A minibinder against a DUF2147 protein from Roseivirga

A phenylalanine sits in a loop of the target, a DUF2147 domain-containing protein from Roseivirga, with a leucine and two methionines close by. Lysines, tyrosines and an arginine complete the site, and a helical minibinder of 64 residues is modelled against it.

Target sequence: MKLIATIFFLTMSVFNAPSDTADNILGDWWTEGKKAKVRIYKEDDRYSGEIIWLKASADNDHIIRDSNNEIESLKDRPLIGIDLIEGFTFKAPQWVGGKVYDPEKGKSYDCILKLDGNQLEVRGYMKMPLFGKSVFWKRVNETE

Starting binder sequence: SSELAEVLARLSDPEKAAQVRQMSDEELRSVARFLLNGDPDGEDDEEEELEIEEAAEEIRRAAQ

Co-folded model of the target and the binder:
Amino acid sequence: MKLIATIFFLTMSVFNAPSDTADNILGDWWTEGKKAKVRIYKEDDRYSGEIIWLKASADNDHIIRDSNNEIESLKDRPLIGIDLIEGFTFKAPQWVGGKVYDPEKGKSYDCILKLDGNQLEVRGYMKMPLFGKSVFWKRVNETE
Amino acid sequence: SSELAEVLARLSDPEKAAQVRQMSDEELRSVARFLLNGDPDGEDDEEEELEIEEAAEEIRRAAQ
Repeated sequence: MKLIATIFFLTMSVFNAPSDTADNILGDWWTEGKKAKVRIYKEDDRYSGEIIWLKASADNDHIIRDSNNEIESLKDRPLIGIDLIEGFTFKAPQWVGGKVYDPEKGKSYDCILKLDGNQLEVRGYMKMPLFGKSVFWKRVNETE
Repeated sequence: SSELAEVLARLSDPEKAAQVRQMSDEELRSVARFLLNGDPDGEDDEEEELEIEEAAEEIRRAAQ
């Protein structure tokens, strides 16, 4: 066991450390007004963000469902657990090629993400980012 | 309105203006609706249609 651990340590030192820049968006984020908490995660080199908490659900002790979704079979799913943003690839300095879902309209839009410190710009757009609207999420910290 | 103003300001970039010039009138109307009302597919009354047409024309002119 110790020999295997030593070999593993040496092989790690041969490889350059992976870039942490793309991973800087990982973690928990407050949406605007703290209406939701979104956990950004990585799967198969793509980034997505799952709703893990909703203020409206907590305030009313109710499961809030995706009732405005245009797809009938999805209307009954709980909002907690869905990906609010999904499918981003990092192309420095932005995360591109993803989508953002608006549960109030039941529609998804093309989306890019930009990180500035502890603030994440989530820009939903039509056709090209020029025709877009931005909201800003803030990283959850220990005092929150 | 503020989203429209930002679009018009950014069309000073020749690359963005060139991309807008390639858009059809229907596409431009749809993005104008999105910028003004937040819904590219929404139904509009007569006043909203006029506002959307004016916004689309303004974007077209700025991209010239």

All structures and outcomes here are computed rather than measured, with the effect of each mutation inferred from the predicted interface.

In the starting model, the target's F131 lies against binder residues V7, M23, V31 and L35. The binder's F34 rests on target Y109, Y125 and M126. Binder E27 forms a salt bridge with target K127, and binder D39 and D41 pair with target K107. Each round mutates the best design so far, called the baseline.

Round 1 combines E3S, V20A, S30A and D39L. Predicted affinity declines steeply, and the baseline stands. In the loop after helix 3, L39 touches target K105 and K107 but cannot make the aspartate's salt bridge to K107. The three helix mutations change their own contacts little. Elsewhere, binder V31 and P40 lose target M126 and binder L35 loses target F131, although new contacts form with target R123 and K133. Removing an acid beside lysines is a plausible cost, but the four mutations cannot be separated.

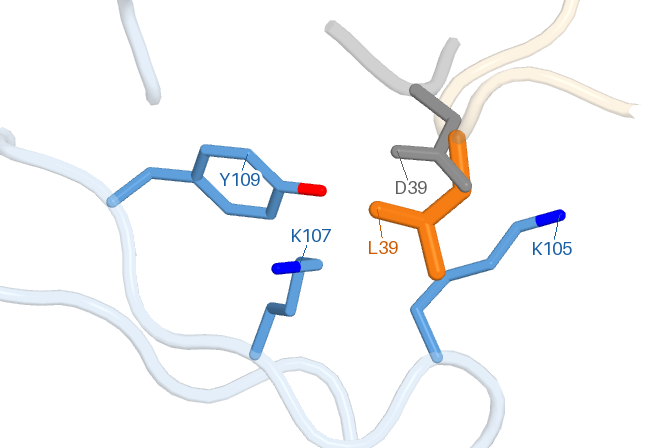
Binder mutation D39L, with the old side chain in gray, the new one in orange, and target K105, K107 and Y109 in blue. In every panel, a dashed line is a polar contact in that particular model; the text counts only contacts that most of the models share.

Round 2 makes V7L in helix 1. The prediction flags little change in affinity, and valine stays. Leucine meets target L130 and F131 as valine does, so there appears to be room for its extra carbon. Binder E6 gains a salt bridge to target R123 and binder V20 settles against target F131, without evident benefit.

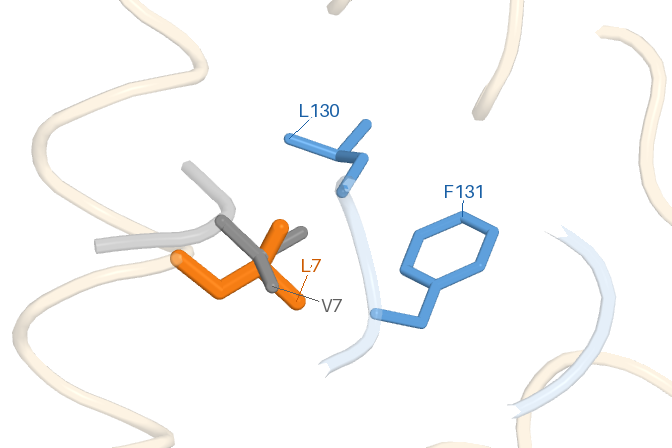
Binder mutation V7L beside target L130 and F131.

Round 3 pairs K16Y with P40G. The computed call is about even, and neither is kept. In helix 2, tyrosine retains the lysine's contact with target L130 and adds M128. In the loop, glycine gives up the proline's contact with target M126, and binder G38 loses its backbone hydrogen bond to target Y109, while binder F34 gains one to target K133. These gains and losses may offset each other.

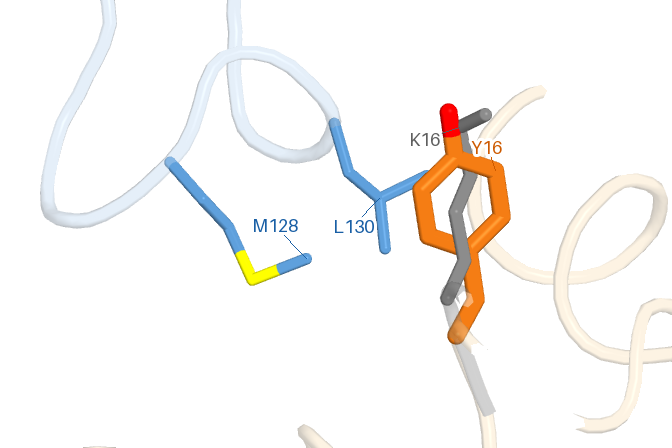
Binder mutation K16Y beside target M128 and L130.

Round 4 brings E3L, K16Q, V31N and I59L. Predicted affinity falls far below the baseline, and all are dropped. The variant cannot be placed reliably on the target, so its contacts are unknown. In the baseline, binder E3 touches target K133, binder K16 touches target L130, and binder I59 has no steady partner. V31, in helix 3, lies against target M126, K127 and F131. A polar amide in that largely oily setting is a reasonable suspect, though it is not tested alone.

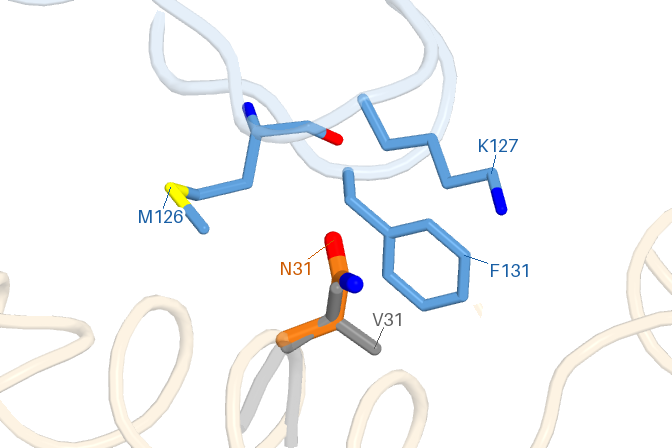
Binder mutation V31N with target M126, K127 and F131.

Round 5 makes K16M and V31Q. The pair is flagged for a large predicted loss of affinity and is discarded. M16 loses the lysine's contact with target L130. Q31 keeps target F131 but lets go of M126 and K127, while binder L28 and I59 come against F131. The result again suggests that an amide suits position 31 poorly, although K16M may share the cost.

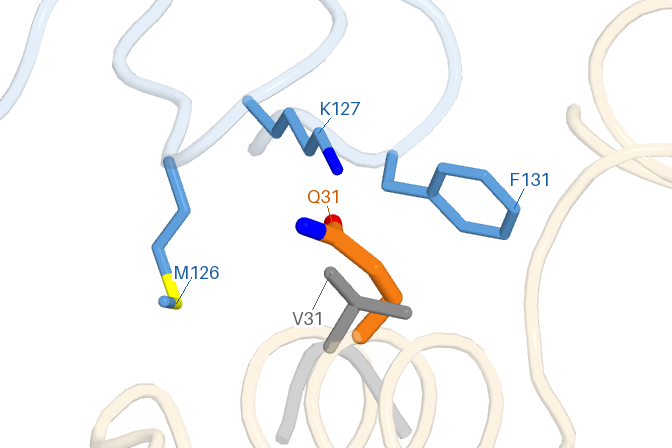
Binder mutation V31Q with target M126, K127 and F131.

Round 6 makes V7A. The computed call is better, and this variant becomes the baseline. Alanine keeps the valine's contact with target F131 and gives up L130. Binder V20 now rests on target M128 and F131, and binder E6 pairs with target R123. A smaller side chain may let the target loop settle closer to helix 2. Leucine brought similar neighbouring changes without a gain, apart from the M128 contact, so that contact is the more suggestive one.

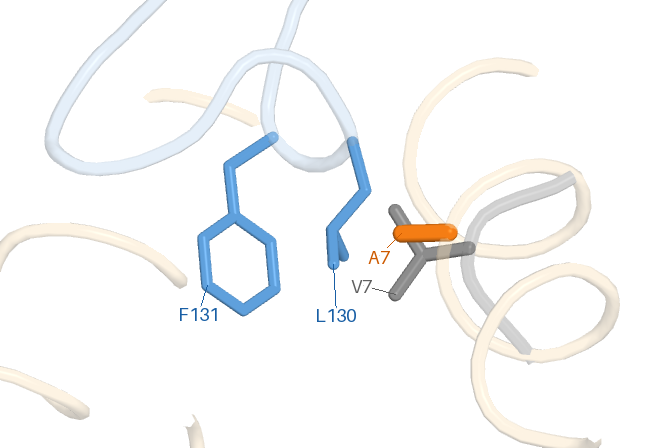
Binder mutation V7A beside target L130 and F131.

Round 7 combines V31M and F34Y in helix 3. Modelled affinity declines sharply, and the baseline is unchanged. No dependable arrangement of the complex emerges. Before mutation, both residues touch target M126, with V31 also meeting F131 and F34 meeting Y109 and Y125. Methionine adds length, and tyrosine adds a hydroxyl that needs a partner if buried. Either could disturb a close fit.

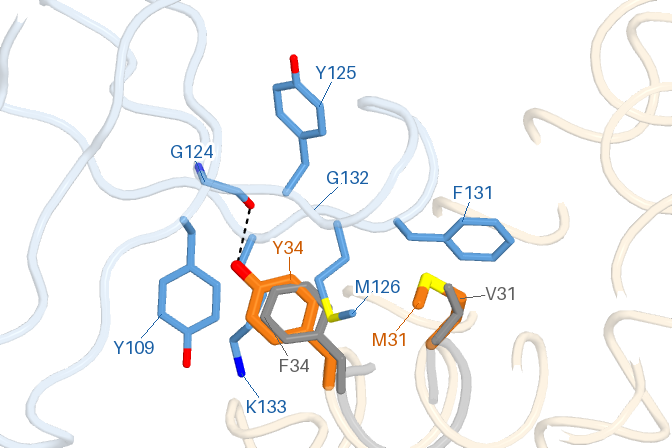
Binder mutations F34Y and V31M among target residues including Y109, Y125, M126 and F131.

Round 8 makes Q19R in helix 2. It is flagged as roughly neutral for predicted affinity and is not retained. Arginine lies against target M128 as glutamine does, perhaps because both offer a stretch of methylene groups, and its charge finds no salt bridge. Binder K16 gains contact with target M128, while binder S30 loses target M126.

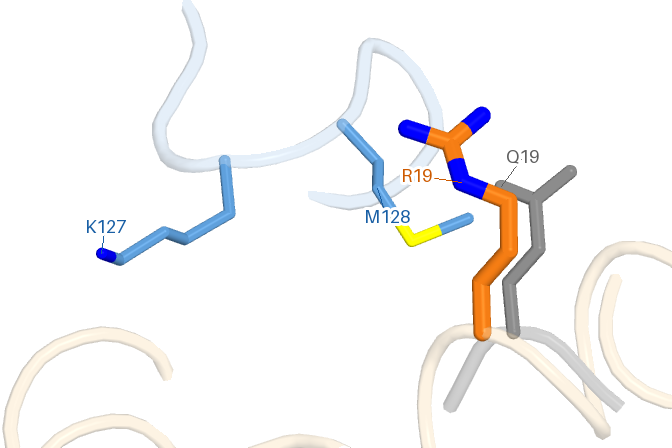
Binder mutation Q19R near target K127 and M128.

Round 9 makes E27K in helix 3. The computed call is far worse, so glutamate stays. Both side chains touch target K127, but the salt bridge gives way to two positive charges side by side. With no other mutation involved, the charge reversal is the likely cause, though lost attraction and added repulsion cannot be told apart here.

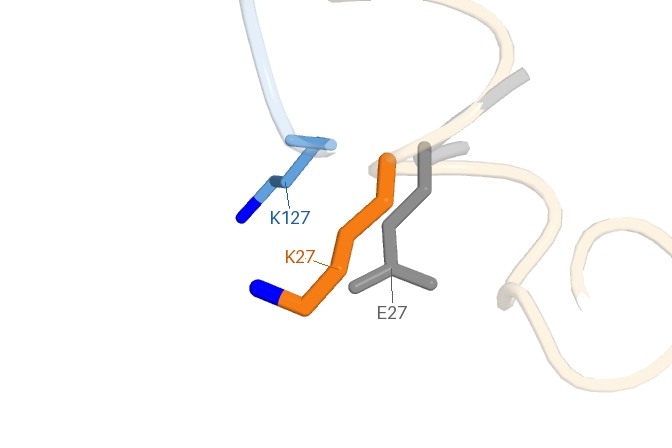
Binder mutation E27K beside target K127.

Round 10 makes V31F. Predicted affinity drops far below the baseline, and valine remains. Phenylalanine still touches target M126, K127 and F131, but other contacts open up: binder A7 loses F131, binder K16 loses L130, and binder V20 loses M128. Although binder F34 now reaches F131, the new ring seems to wedge the target loop away from helices 1 and 2. Being hydrophobic is apparently not enough at this position, where size matters too.

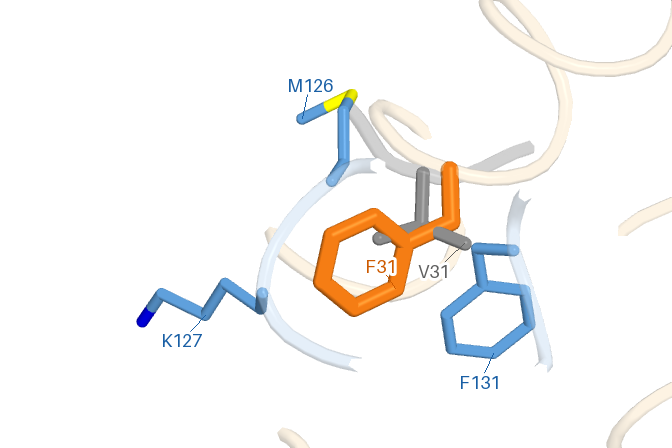
Binder mutation V31F with target M126, K127 and F131.

Round 11 pairs K16L with M23I. The prediction flags an affinity gain, and both join V7A in the baseline. Where lysine lay against target L130, L16 only grazes M128 and L130. Where methionine lay against target F131, I23, in the loop after helix 2, only brushes K127, M128 and F131. The salt bridge from binder E6 to target R123 also disappears. The contacts do not explain the gain, and neither mutation can be credited alone.

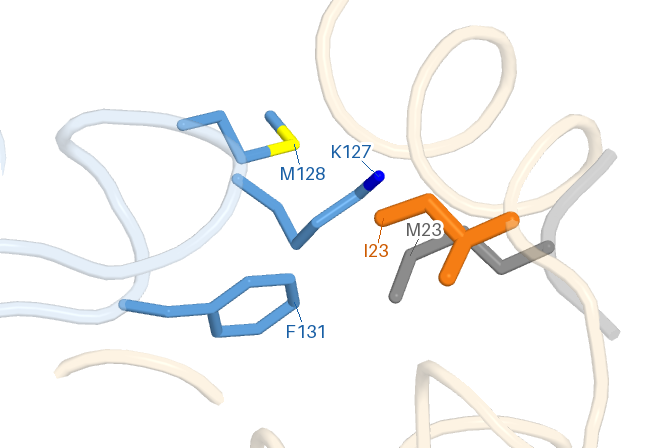
Binder mutation M23I near target K127, M128 and F131.

Round 12 makes N37V and E57A. The computed call is no appreciable difference, and the baseline holds. In helix 3, N37 skims target K105 and K133, and valine skims only K133. Position 57, in helix 4, has no lasting target contact in either form. Binder F34 adds packing and a backbone hydrogen bond to target K133, with no apparent reward.

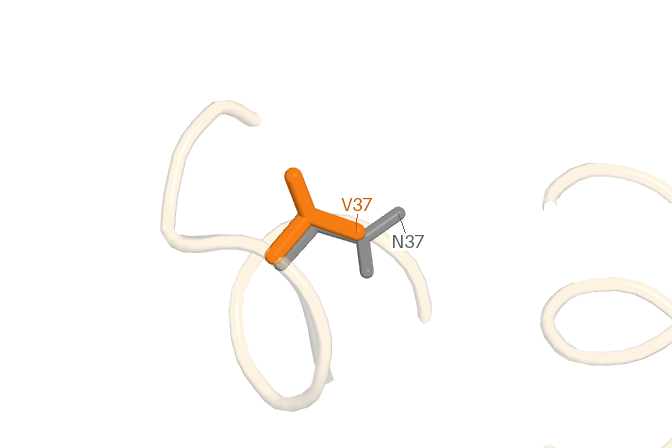
Binder mutation N37V, with no target residue close enough to be drawn.

Round 13 makes E48Q in helix 4. Expected affinity hardly departs from the baseline, which keeps its glutamate. Neither the acid nor the amide holds a contact with the target, which probably explains why removing this charge matters so little.

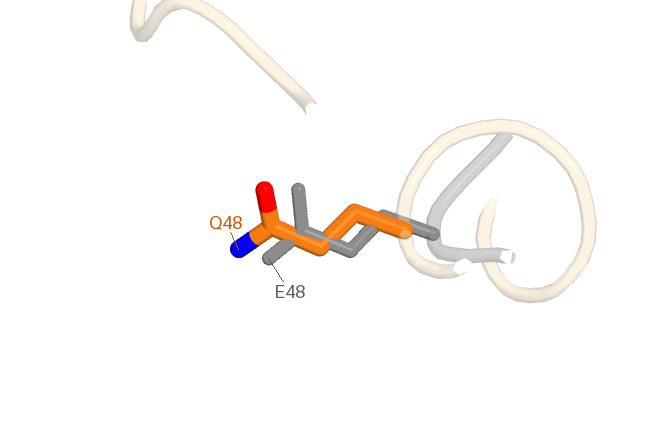
Binder mutation E48Q, with no target residue near enough to appear.

Round 14 combines S30R, V31I, N37V and E49R. The set is flagged for a predicted gain in affinity, and all four enter the baseline. R30 lies against target M126 as serine did. I31 keeps target M126 and F131 but leaves K127, V37 grazes target K105, and position 49 still has no steady partner. Binder E3 gains a salt bridge to target K133, and binder F34 extends to target G132 and K133.

Isoleucine keeps valine's branched shape and may fill the space a little better, but its share of the gain is unknown. Binder E27 loses its salt bridge to target K127 even as the design improves, which hints that repulsion was an important part of the cost of E27K.

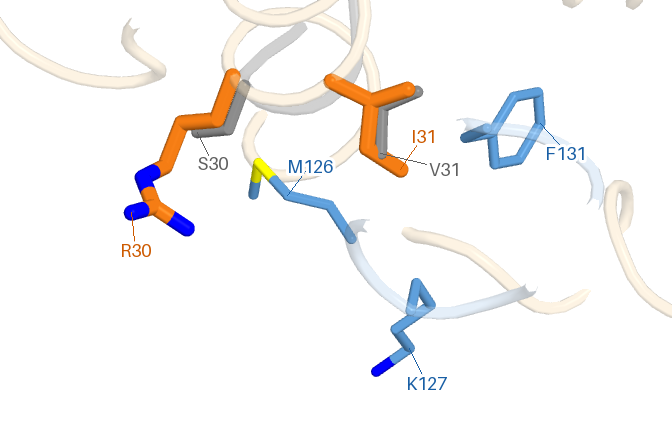
Binder mutations V31I and S30R with target M126, K127 and F131.

Round 15 brings R30Y, I31H, G38S and P40A. The computed call is far worse, and none is carried forward. Y30 stays on target M126, but H31 leaves it, touching K127, M128 and F131. The backbone hydrogen bond from binder position 38 moves from target Y109 to K105, and A40 loses the proline's contacts with target Y109 and M126. A polar ring at position 31 and a rearranged loop are both plausible causes.

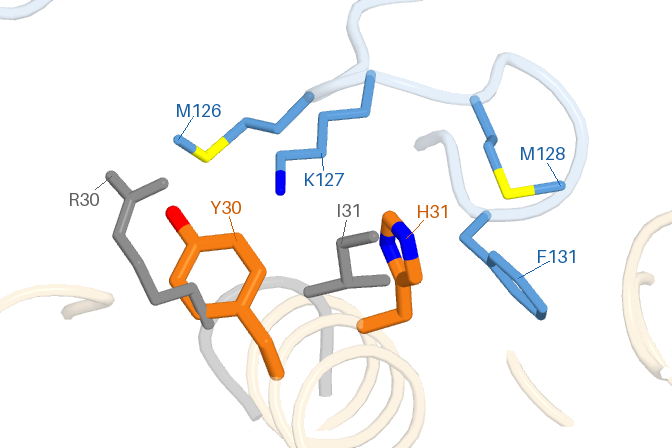
Binder mutations I31H and R30Y with target M126, K127, M128 and F131.

Round 16 makes E27Q, G38A, D39P and P40Q. Predicted affinity declines greatly, and the baseline stands. The variant's placement is too uncertain to give contacts. In the baseline, binder E27 only brushes target M126, whereas the loop is closely engaged: G38 hydrogen bonds to target Y109, D39 pairs with target K107, and P40 rests on target Y109 and M126. Replacing the glycine and shifting the proline probably reshapes this loop, which also loses an acid.

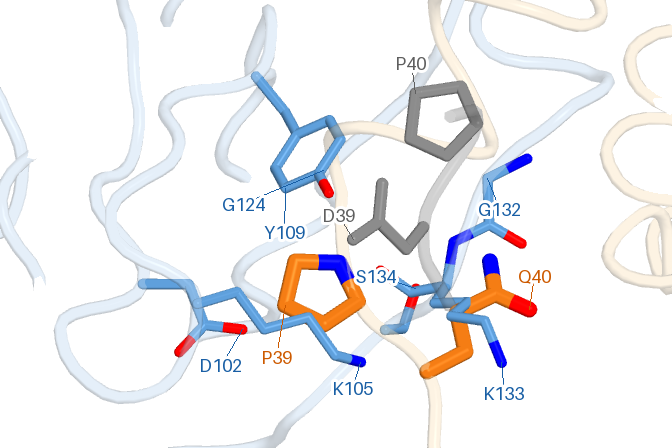
Binder mutations D39P and P40Q laid onto the earlier design's pose, near target residues including D102, K105, Y109 and K133.

The best design overall is that of round 14, carrying V7A, K16L, M23I, S30R, V31I, N37V and E49R. It is predicted to be far better than the starting binder, and its interface is modelled with confidence.

Final binder sequence: SSELAEALARLSDPELAAQVRQISDEELRRIARFLLVGDPDGEDDEEERLEIEEAAEEIRRAAQ

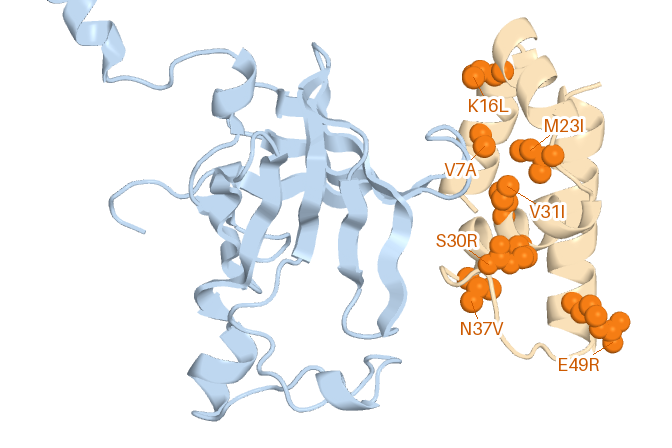
The whole final complex, with the target in pale blue, the binder in pale orange, and side chains that differ from the start as orange spheres.

The predictions favor a closely fitted hydrophobic cradle for the target loop. Binder A7, V20, I31, L35 and I59 surround target F131, while binder F34 spans target Y109, Y125, M126, G132 and K133. Position 7 does better with alanine than with valine or leucine. Position 31 does best with a compact, branched side chain, valine or isoleucine. Phenylalanine there is costly on its own, and every variant with asparagine, glutamine, methionine or histidine fares far worse, though always alongside other mutations. Position 34 is best left as phenylalanine on the limited evidence, and L16 and I23 are favored as a pair.

Around this core, the predictions favor keeping the binder loop from G38 to D41, with its backbone bonded to target Y109 and its acids facing target K107. The mutations tried at binder positions 19, 48 and 57 make little difference. The changes to avoid are bulk or polarity at position 31, wholesale alteration of the acidic loop, and a positive charge at position 27 beside target K127.